# Shaping a minibinder against the chemotaxis protein CheW

An arginine on a loop of CheW offers a binder both backbone groups to hydrogen-bond with and a long, positively charged side chain. Most of the site around it is made of strands. The target here is a CheW from Alphaproteobacteria, and the binder is a 94-residue minibinder.

Target sequence: MAASESAREVVTLEMQGEVFAIDAHWVREILDMVPVTEVPNARPFVSGLINVRGKVVPLADLRLRFGMPQSPPTVDTRVIVIDAMVDGEPTAVGILADRVYEVTEIAPAAIEETPRIGLRWRPEYISGIGKLGGDFIIILDMEQVLAVGSAAAQ

Starting binder sequence: HLYYVADYLKIKREQFERIYRQQEYLHNNAQSPESEKVFDEHLEFLTEIVGSERLARSLLRKMQIAFSEGRMSYEYDPATDIVTLILEAPRPFR

The two are predicted to dock like this:
Amino acid sequence: MAASESAREVVTLEMQGEVFAIDAHWVREILDMVPVTEVPNARPFVSGLINVRGKVVPLADLRLRFGMPQSPPTVDTRVIVIDAMVDGEPTAVGILADRVYEVTEIAPAAIEETPRIGLRWRPEYISGIGKLGGDFIIILDMEQVLAVGSAAAQ
Amino acid sequence: HLYYVADYLKIKREQFERIYRQQEYLHNNAQSPESEKVFDEHLEFLTEIVGSERLARSLLRKMQIAFSEGRMSYEYDPATDIVTLILEAPRPFR
């Protein structure tokens, strides 16, 4: 059971030219970009509210969380709707992505194979490293990335 | 050069027509409250076809991406009345 149990299904996405992965079990659906209602005094990584099937869902722009520049949306921009736990309650959150690539299985990789990753991203936001098609990909820790993601946090 | 990888599903024509209509509706009506019921029905139907909610959710996510990028296609065999649903994967990123 070792190889099949160590592989994880992920959704791969792009933010500012960098490729990341989110465990698929977080992901409810993947949408084209929808209009955003801006909120005053938004937290650093919440860029507004969106309407998903009639429900109000916060939109997180993780480029803000990671100190990346923001680019305007394009035809490739997607919203990845995930199910998170906020204060013990299931809460939908939209994750803004410059592009979504695929849903696929990814094999784990040791960090010593990717020394450049340790120089660029905070370890608290990394659930692991995966290898896909000869490339190493950061698997995001969505619990840590969104730990203070509500409008009431920070 | 990397090979282009696709997912395939063989289903009856009427099942394909329902899946396609539901996917198209959901894609075009993502903000409508009425689409919530269609989303639930779509996922339940996929689950019935593939036999597992986990597999149905995997298929749903793949269909959402492929449909949005024009990579969802099909081949129909009139002798068997079977459709092969094709979800073409993008080339791996670099």

All structures are computed, and each substitution's effect is inferred from the modelled interface rather than measured.

At the start, the binder loop carrying Ala30 and Gln31 meets the target around that arginine, Arg53. The binder's second helix lies alongside, its third helix crosses target Ile30 and Val103, and its Phe93 reaches target Val19. Each step alters the running best, initially this starting binder.

## Step 1: Ala30Glu

Problem: Is predicted binding to CheW lower or higher after Ala30Glu?

Solution: Much lower. Binder Ala30 makes a backbone-to-backbone hydrogen bond with target Arg53, and with glutamate here the binder cannot be placed reliably. Glutamate has the same backbone groups, so its size or charge is the likely problem.

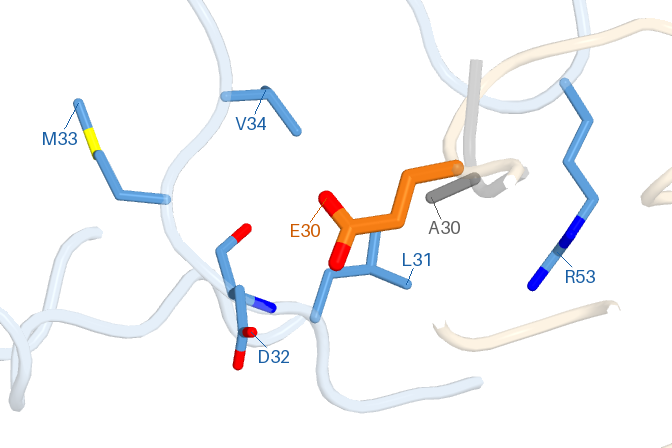
Ala30Glu overlaid on the earlier pose, with the old side chain gray, the new one orange, and target residues including Leu31, Asp32 and Arg53 blue. Each close-up shows one of several predicted models, with close polar atoms joined by dashes; the text follows the consensus of the predictions, so the two can differ.

## Step 2: Ala30Pro

Problem: Is any binding benefit expected from Ala30Pro?

Solution: None. It is a severe predicted liability, leaving no dependable binding mode. Proline removes the backbone NH and restricts the loop's shape, either of which could spoil the pairing with target Arg53. Together with glutamate, it suggests that this position needs something small with an ordinary backbone.

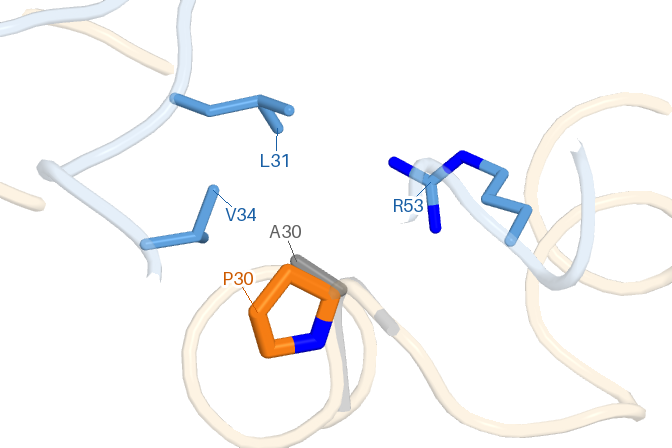
Ala30Pro overlaid on the earlier pose, near target Leu31, Val34 and Arg53.

## Step 3: Phe39Lys

Problem: In predicted binding, is Phe39Lys an improvement or a regression over the running best?

Solution: A large regression. Phe39, on the binder's second helix, rests against target Glu29 and Arg53, whereas the lysine variant has no clear placement. Lysine could in principle pair with the glutamate, but repulsion from target Arg28 and Arg53 may outweigh that.

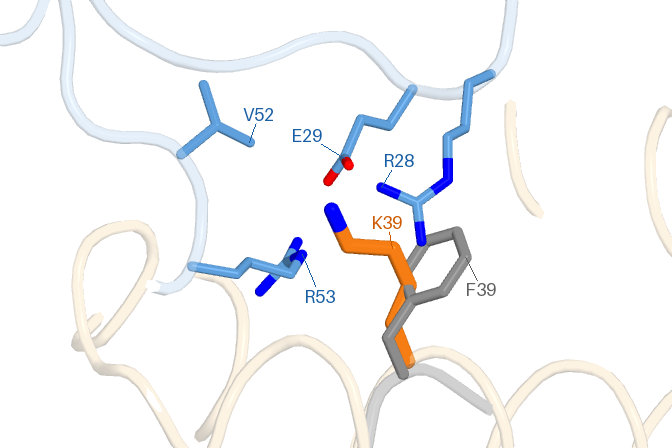
Phe39Lys overlaid on the earlier pose, near target Arg28, Glu29 and Arg53.

## Step 4: Phe93Ile

Problem: Does Phe93Ile make modelled binding lower or higher?

Solution: Far lower. Phe93, in the binder's closing loop, lies against target Val19, Tyr101, Leu132, Asp135 and Ile137. With isoleucine, the whole arrangement becomes uncertain. Both side chains are hydrophobic, so this patch probably favors the ring's reach and flat face.

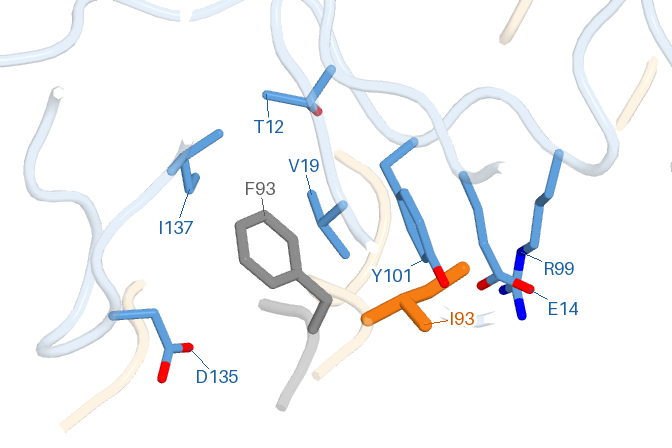
Phe93Ile overlaid on the earlier pose, near target Val19, Tyr101, Asp135 and Ile137.

## Step 5: Leu26Tyr

Problem: Does Leu26Tyr bring any predicted binding benefit?

Solution: No, it is a major liability. Leu26, on the binder's first helix, has no consistent contact with CheW at this stage, yet the tyrosine variant fails to dock convincingly. Lost contacts cannot explain this; the larger ring may crowd the neighboring binder loop.

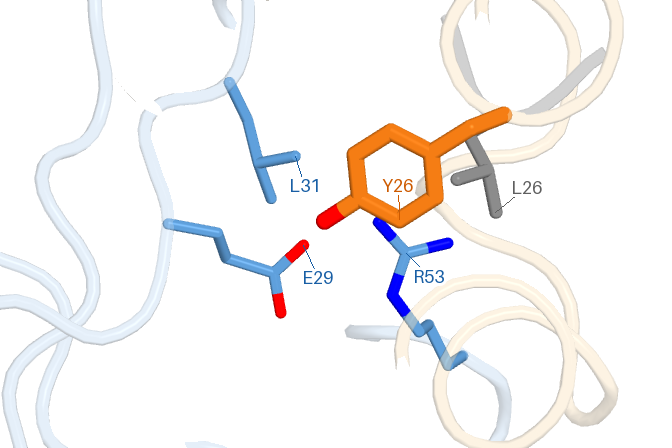
Leu26Tyr overlaid on the earlier pose, near target Glu29, Leu31 and Arg53.

## Step 6: Ser32Asp

Problem: For computed binding, is Ser32Asp an improvement or a regression?

Solution: A large improvement, and it becomes the running best. This binder loop position only grazes target Arg53 and Gly54, before and after. Elsewhere, binder Leu26 now leans on target Arg53 and hydrogen-bonds to it through its own backbone. Binder Gln31 loses its backbone bond with target Gly54, and binder Glu36 stops packing against Arg53.

Aspartate may steady the loop or complement the nearby positive charge, though its direct contacts do not account for the gain.

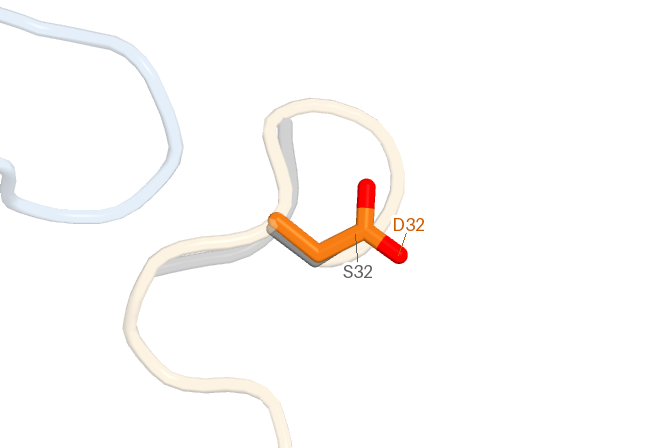
Ser32Asp, with no target residue near enough to be drawn.

## Step 7: Pro92Asp

Problem: Is binding expected to be lower or higher after Pro92Asp?

Solution: Much lower. Binder Pro92 has no lasting contact with CheW in the running best, and the aspartate variant has no trustworthy placement. The contacts offer no reason. Proline may help position binder Phe93, or a charge may be unwelcome beside that residue's largely nonpolar patch.

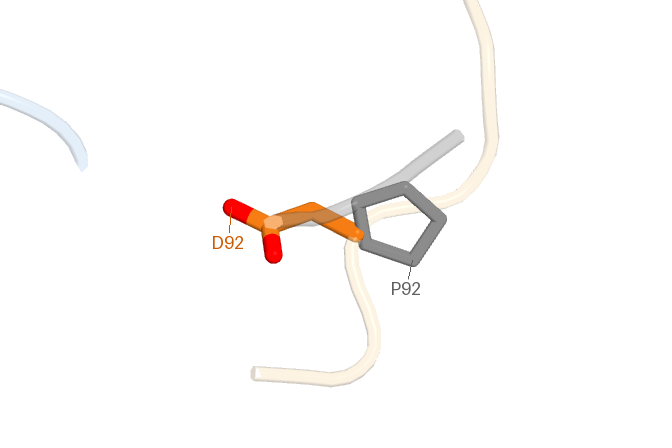
Pro92Asp overlaid on the earlier pose, with no target residue in drawing range.

## Step 8: Ile65His

Problem: Is there any modelled binding benefit from Ile65His?

Solution: None. It is a serious liability. Ile65, on the binder's third helix, sits against target Ile30, Val100 and Glu102, and histidine leaves the complex poorly defined. A flat, polar ring is probably a poor replacement for a branched hydrocarbon against the target's isoleucine and valine.

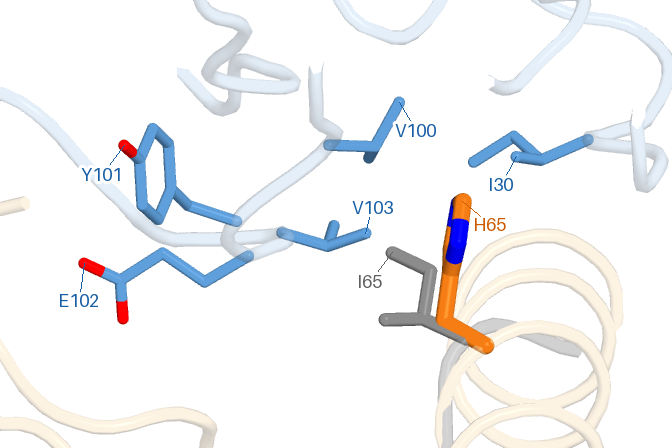
Ile65His overlaid on the earlier pose, near target Ile30, Val100 and Glu102.

## Step 9: Gln64Ile

Problem: Against the running best, does Gln64Ile improve predicted binding or set it back?

Solution: It sets it far back. Gln64, on the binder's third helix, touches target Glu29 and hydrogen-bonds to the backbone of target Ile30. Isoleucine's side chain cannot make that bond, which may be why the variant finds no reliable position.

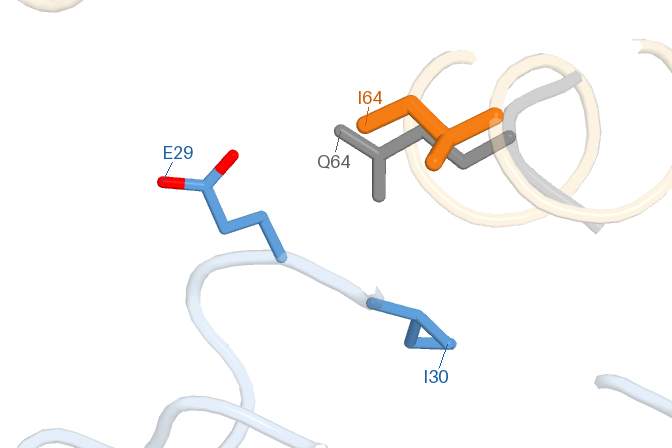
Gln64Ile overlaid on the earlier pose, near target Glu29 and Ile30.

## Step 10: Ser35Gln

Problem: Is computed binding lower or higher with Ser35Gln?

Solution: Far lower. Ser35, on the binder's second helix, hydrogen-bonds to target Arg53 in the running best. With glutamine, the binding mode is unresolved. Glutamine can also form hydrogen bonds, but its longer side chain probably puts the polar group out of position.

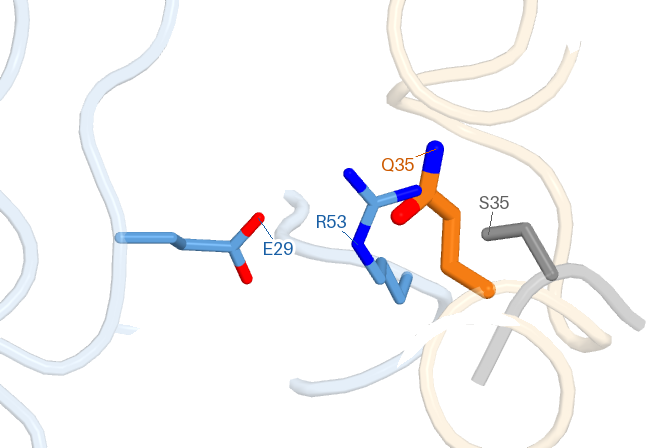
Ser35Gln overlaid on the earlier pose, near target Glu29 and Arg53.

## Step 11: Ser35Asp

Problem: Is any binding benefit predicted from Ser35Asp?

Solution: None. It carries a heavy cost. Aspartate might seem able to turn serine's hydrogen bond with target Arg53 into a salt bridge, but no convincing complex emerges. With glutamine also disfavored, the likely requirement is the size and geometry of serine's hydroxyl.

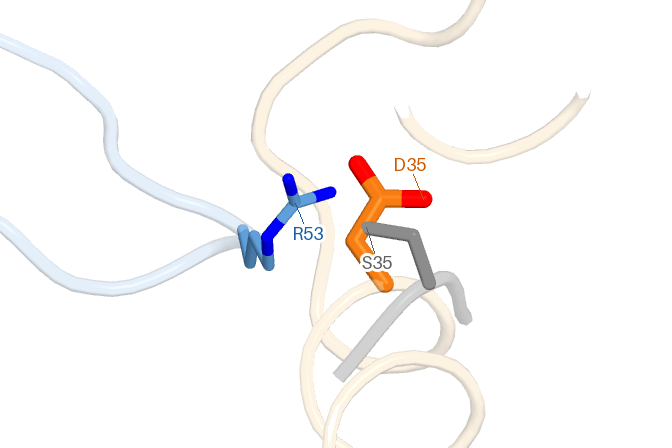
Ser35Asp overlaid on the earlier pose, beside target Arg53.

## Step 12: Glu48Lys

Problem: In modelled binding, is Glu48Lys an improvement or a regression?

Solution: An improvement, carried forward alongside Ser32Asp. Neither side chain at this position on the binder's second helix keeps contact with CheW, although the backbone of binder Asn29 gains a hydrogen bond to target Arg53. The charge reversal presumably acts indirectly, and the contacts do not show how.

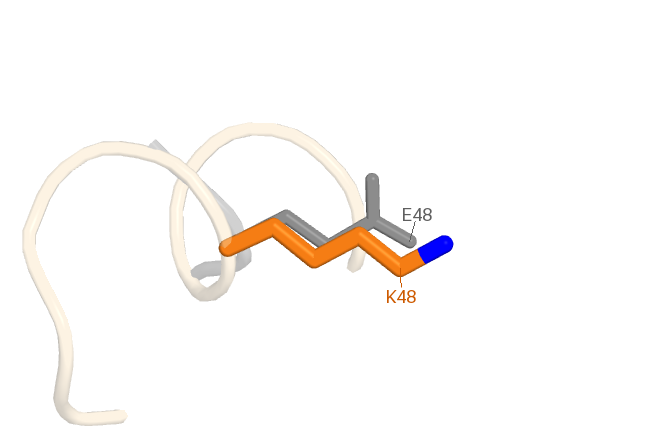
Glu48Lys, with no target residue near enough to be drawn.

## Step 13: Arg61Ile

Problem: Is predicted binding lower or higher after Arg61Ile?

Solution: Higher, and the substitution joins the running best. Arg61, on the binder's third helix, touches target Ala24 and Val27 and hydrogen-bonds to their backbones. Isoleucine instead nestles against target Val27, Glu29, Ile30 and Val103, a mostly nonpolar surface that plausibly suits it better.

Farther away, binder His1 and Tyr3 gain hydrogen bonds to target Arg99, while binder Ser68 loses its bond to target Asp32.

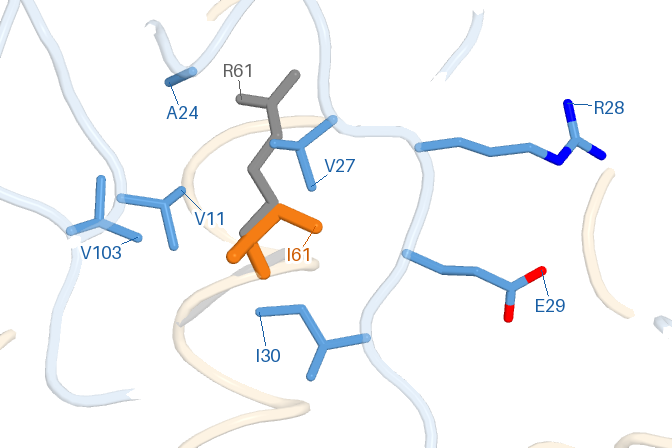
Arg61Ile among target Ala24, Val27, Glu29, Ile30 and Val103.

## Step 14: Pro92Val

Problem: Does Pro92Val offer any computed binding benefit?

Solution: No benefit and no real harm, so proline stays. In the current running best, binder Pro92 lies against target Val19, Tyr101 and Glu102. Valine keeps Val19 and Tyr101, and binder Arg91 takes up Glu102. At target Arg99, binder Leu2 replaces His1 and Tyr3, and binder Ser68 regains its bond to target Asp32.

Set beside aspartate, valine suggests that nonpolar character matters more here than proline's rigidity, although the two are tested in different backgrounds.

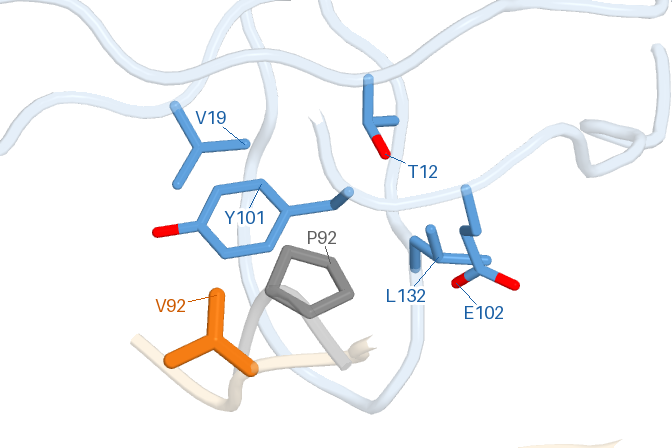
Pro92Val near target Val19, Tyr101 and Glu102.

## Step 15: Lys62Tyr

Problem: In expected binding, is Lys62Tyr an improvement or a regression over the running best?

Solution: A regression. Lys62, on the binder's third helix, lies along target Val103, which tyrosine only brushes. Binder Tyr3 also loses its hydrogen bond to target Arg99, and binder Tyr4 loses its hold on target Glu102. Lysine's flexible chain may fit where a rigid ring cannot.

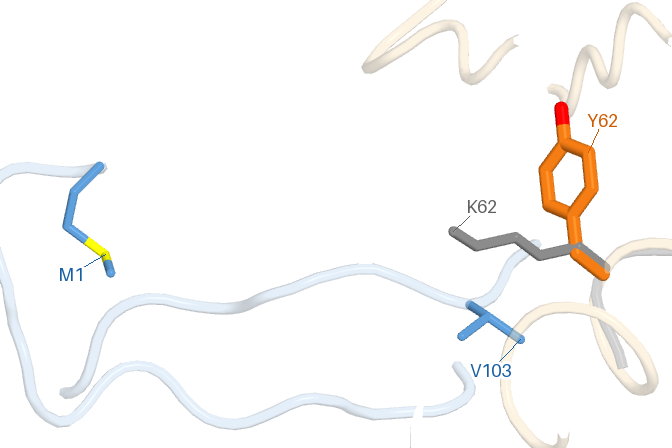
Lys62Tyr near target Met1 and Val103.

## Step 16: Phe39Gln

Problem: Is modelled binding lower or higher after Phe39Gln?

Solution: Neither; it is essentially the same, and phenylalanine stays. Binder Phe39 now rests on target Arg28 and Glu29, and glutamine trades that packing for a hydrogen bond to Glu29. Binder Asn29 loses its bond to target Arg53, and binder Glu36 its salt bridge with Arg28. In return, binder His27 settles against target Asp32, and binder Glu69 no longer sits close to the like-charged target Asp76.

These changes may cancel. The ring appears dispensable in this background, hinting that lysine's problem in step 3 is its charge.

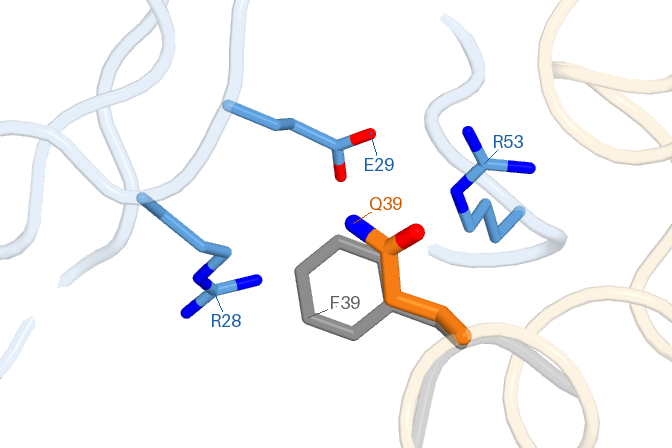
Phe39Gln near target Arg28, Glu29 and Arg53.

## Step 17: Ser68Asn

Problem: Is there any predicted binding benefit from Ser68Asn?

Solution: No benefit, no harm, and serine is kept. Ser68, on the binder's third helix, hydrogen-bonds to target Arg78 through both backbone and side chain. Asparagine retains the backbone bond and directs its side chain to the backbone of target Ile30, apparently an even exchange.

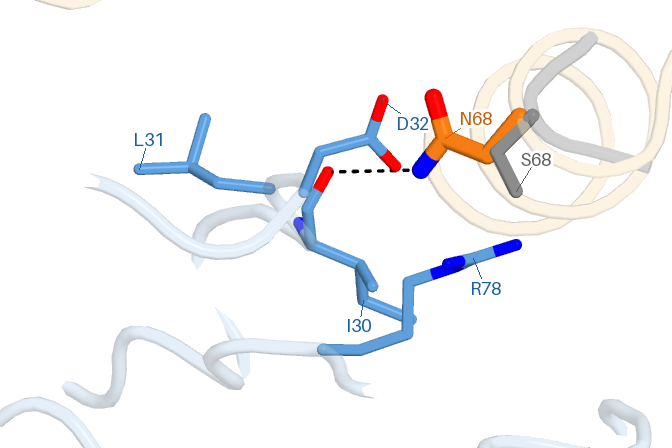
Ser68Asn near target Ile30, Asp32 and Arg78.

## What CheW wants from a binder

The best design overall is Ser32Asp/Glu48Lys/Arg61Ile, predicted to bind far better than the start and modelled with a confident interface.

Final binder sequence: HLYYVADYLKIKREQFERIYRQQEYLHNNAQDPESEKVFDEHLEFLTKIVGSERLARSLLIKMQIAFSEGRMSYEYDPATDIVTLILEAPRPFR

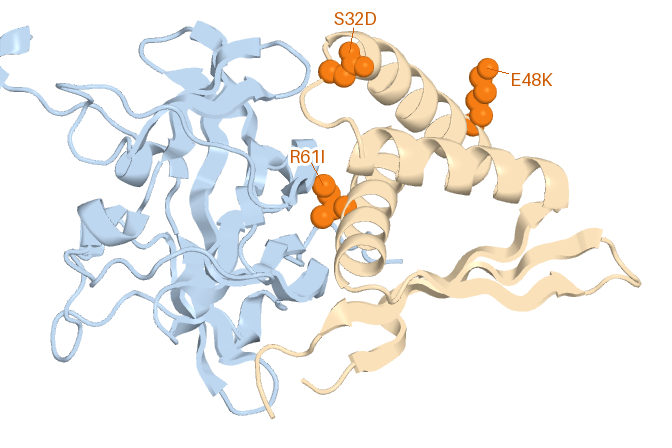
The final complex, with the target pale blue, the binder pale orange and the Ser32Asp/Glu48Lys/Arg61Ile side chains as orange spheres.

Around target Arg53, the predictions favor compact binder residues: alanine at 30, aspartate at 32 and serine at 35, with leucine preferred over tyrosine at 26. Binder position 39 accepts phenylalanine or neutral glutamine. Away from the interface, lysine is favored at 48, for reasons that remain unclear.

Along the binder's third helix, they favor branched hydrophobic side chains at 61 and 65 against target Ile30 and the nearby valines, glutamine at 64 to bond with the target backbone, and lysine at 62 against target Val103. Either serine or asparagine serves at binder position 68. Near target Val19, the binder does best with an aromatic ring at 93 and a small nonpolar residue at 92.

The predictions argue against glutamate or proline at binder position 30, glutamine or aspartate at 35, positive charge at 39 and negative charge at 92. They also disfavor tyrosine at 62, histidine at 65, and isoleucine at 64 or 93. A nearby opposite charge is not enough to justify a substitution on this target, where size and hydrogen-bond geometry appear to matter as much.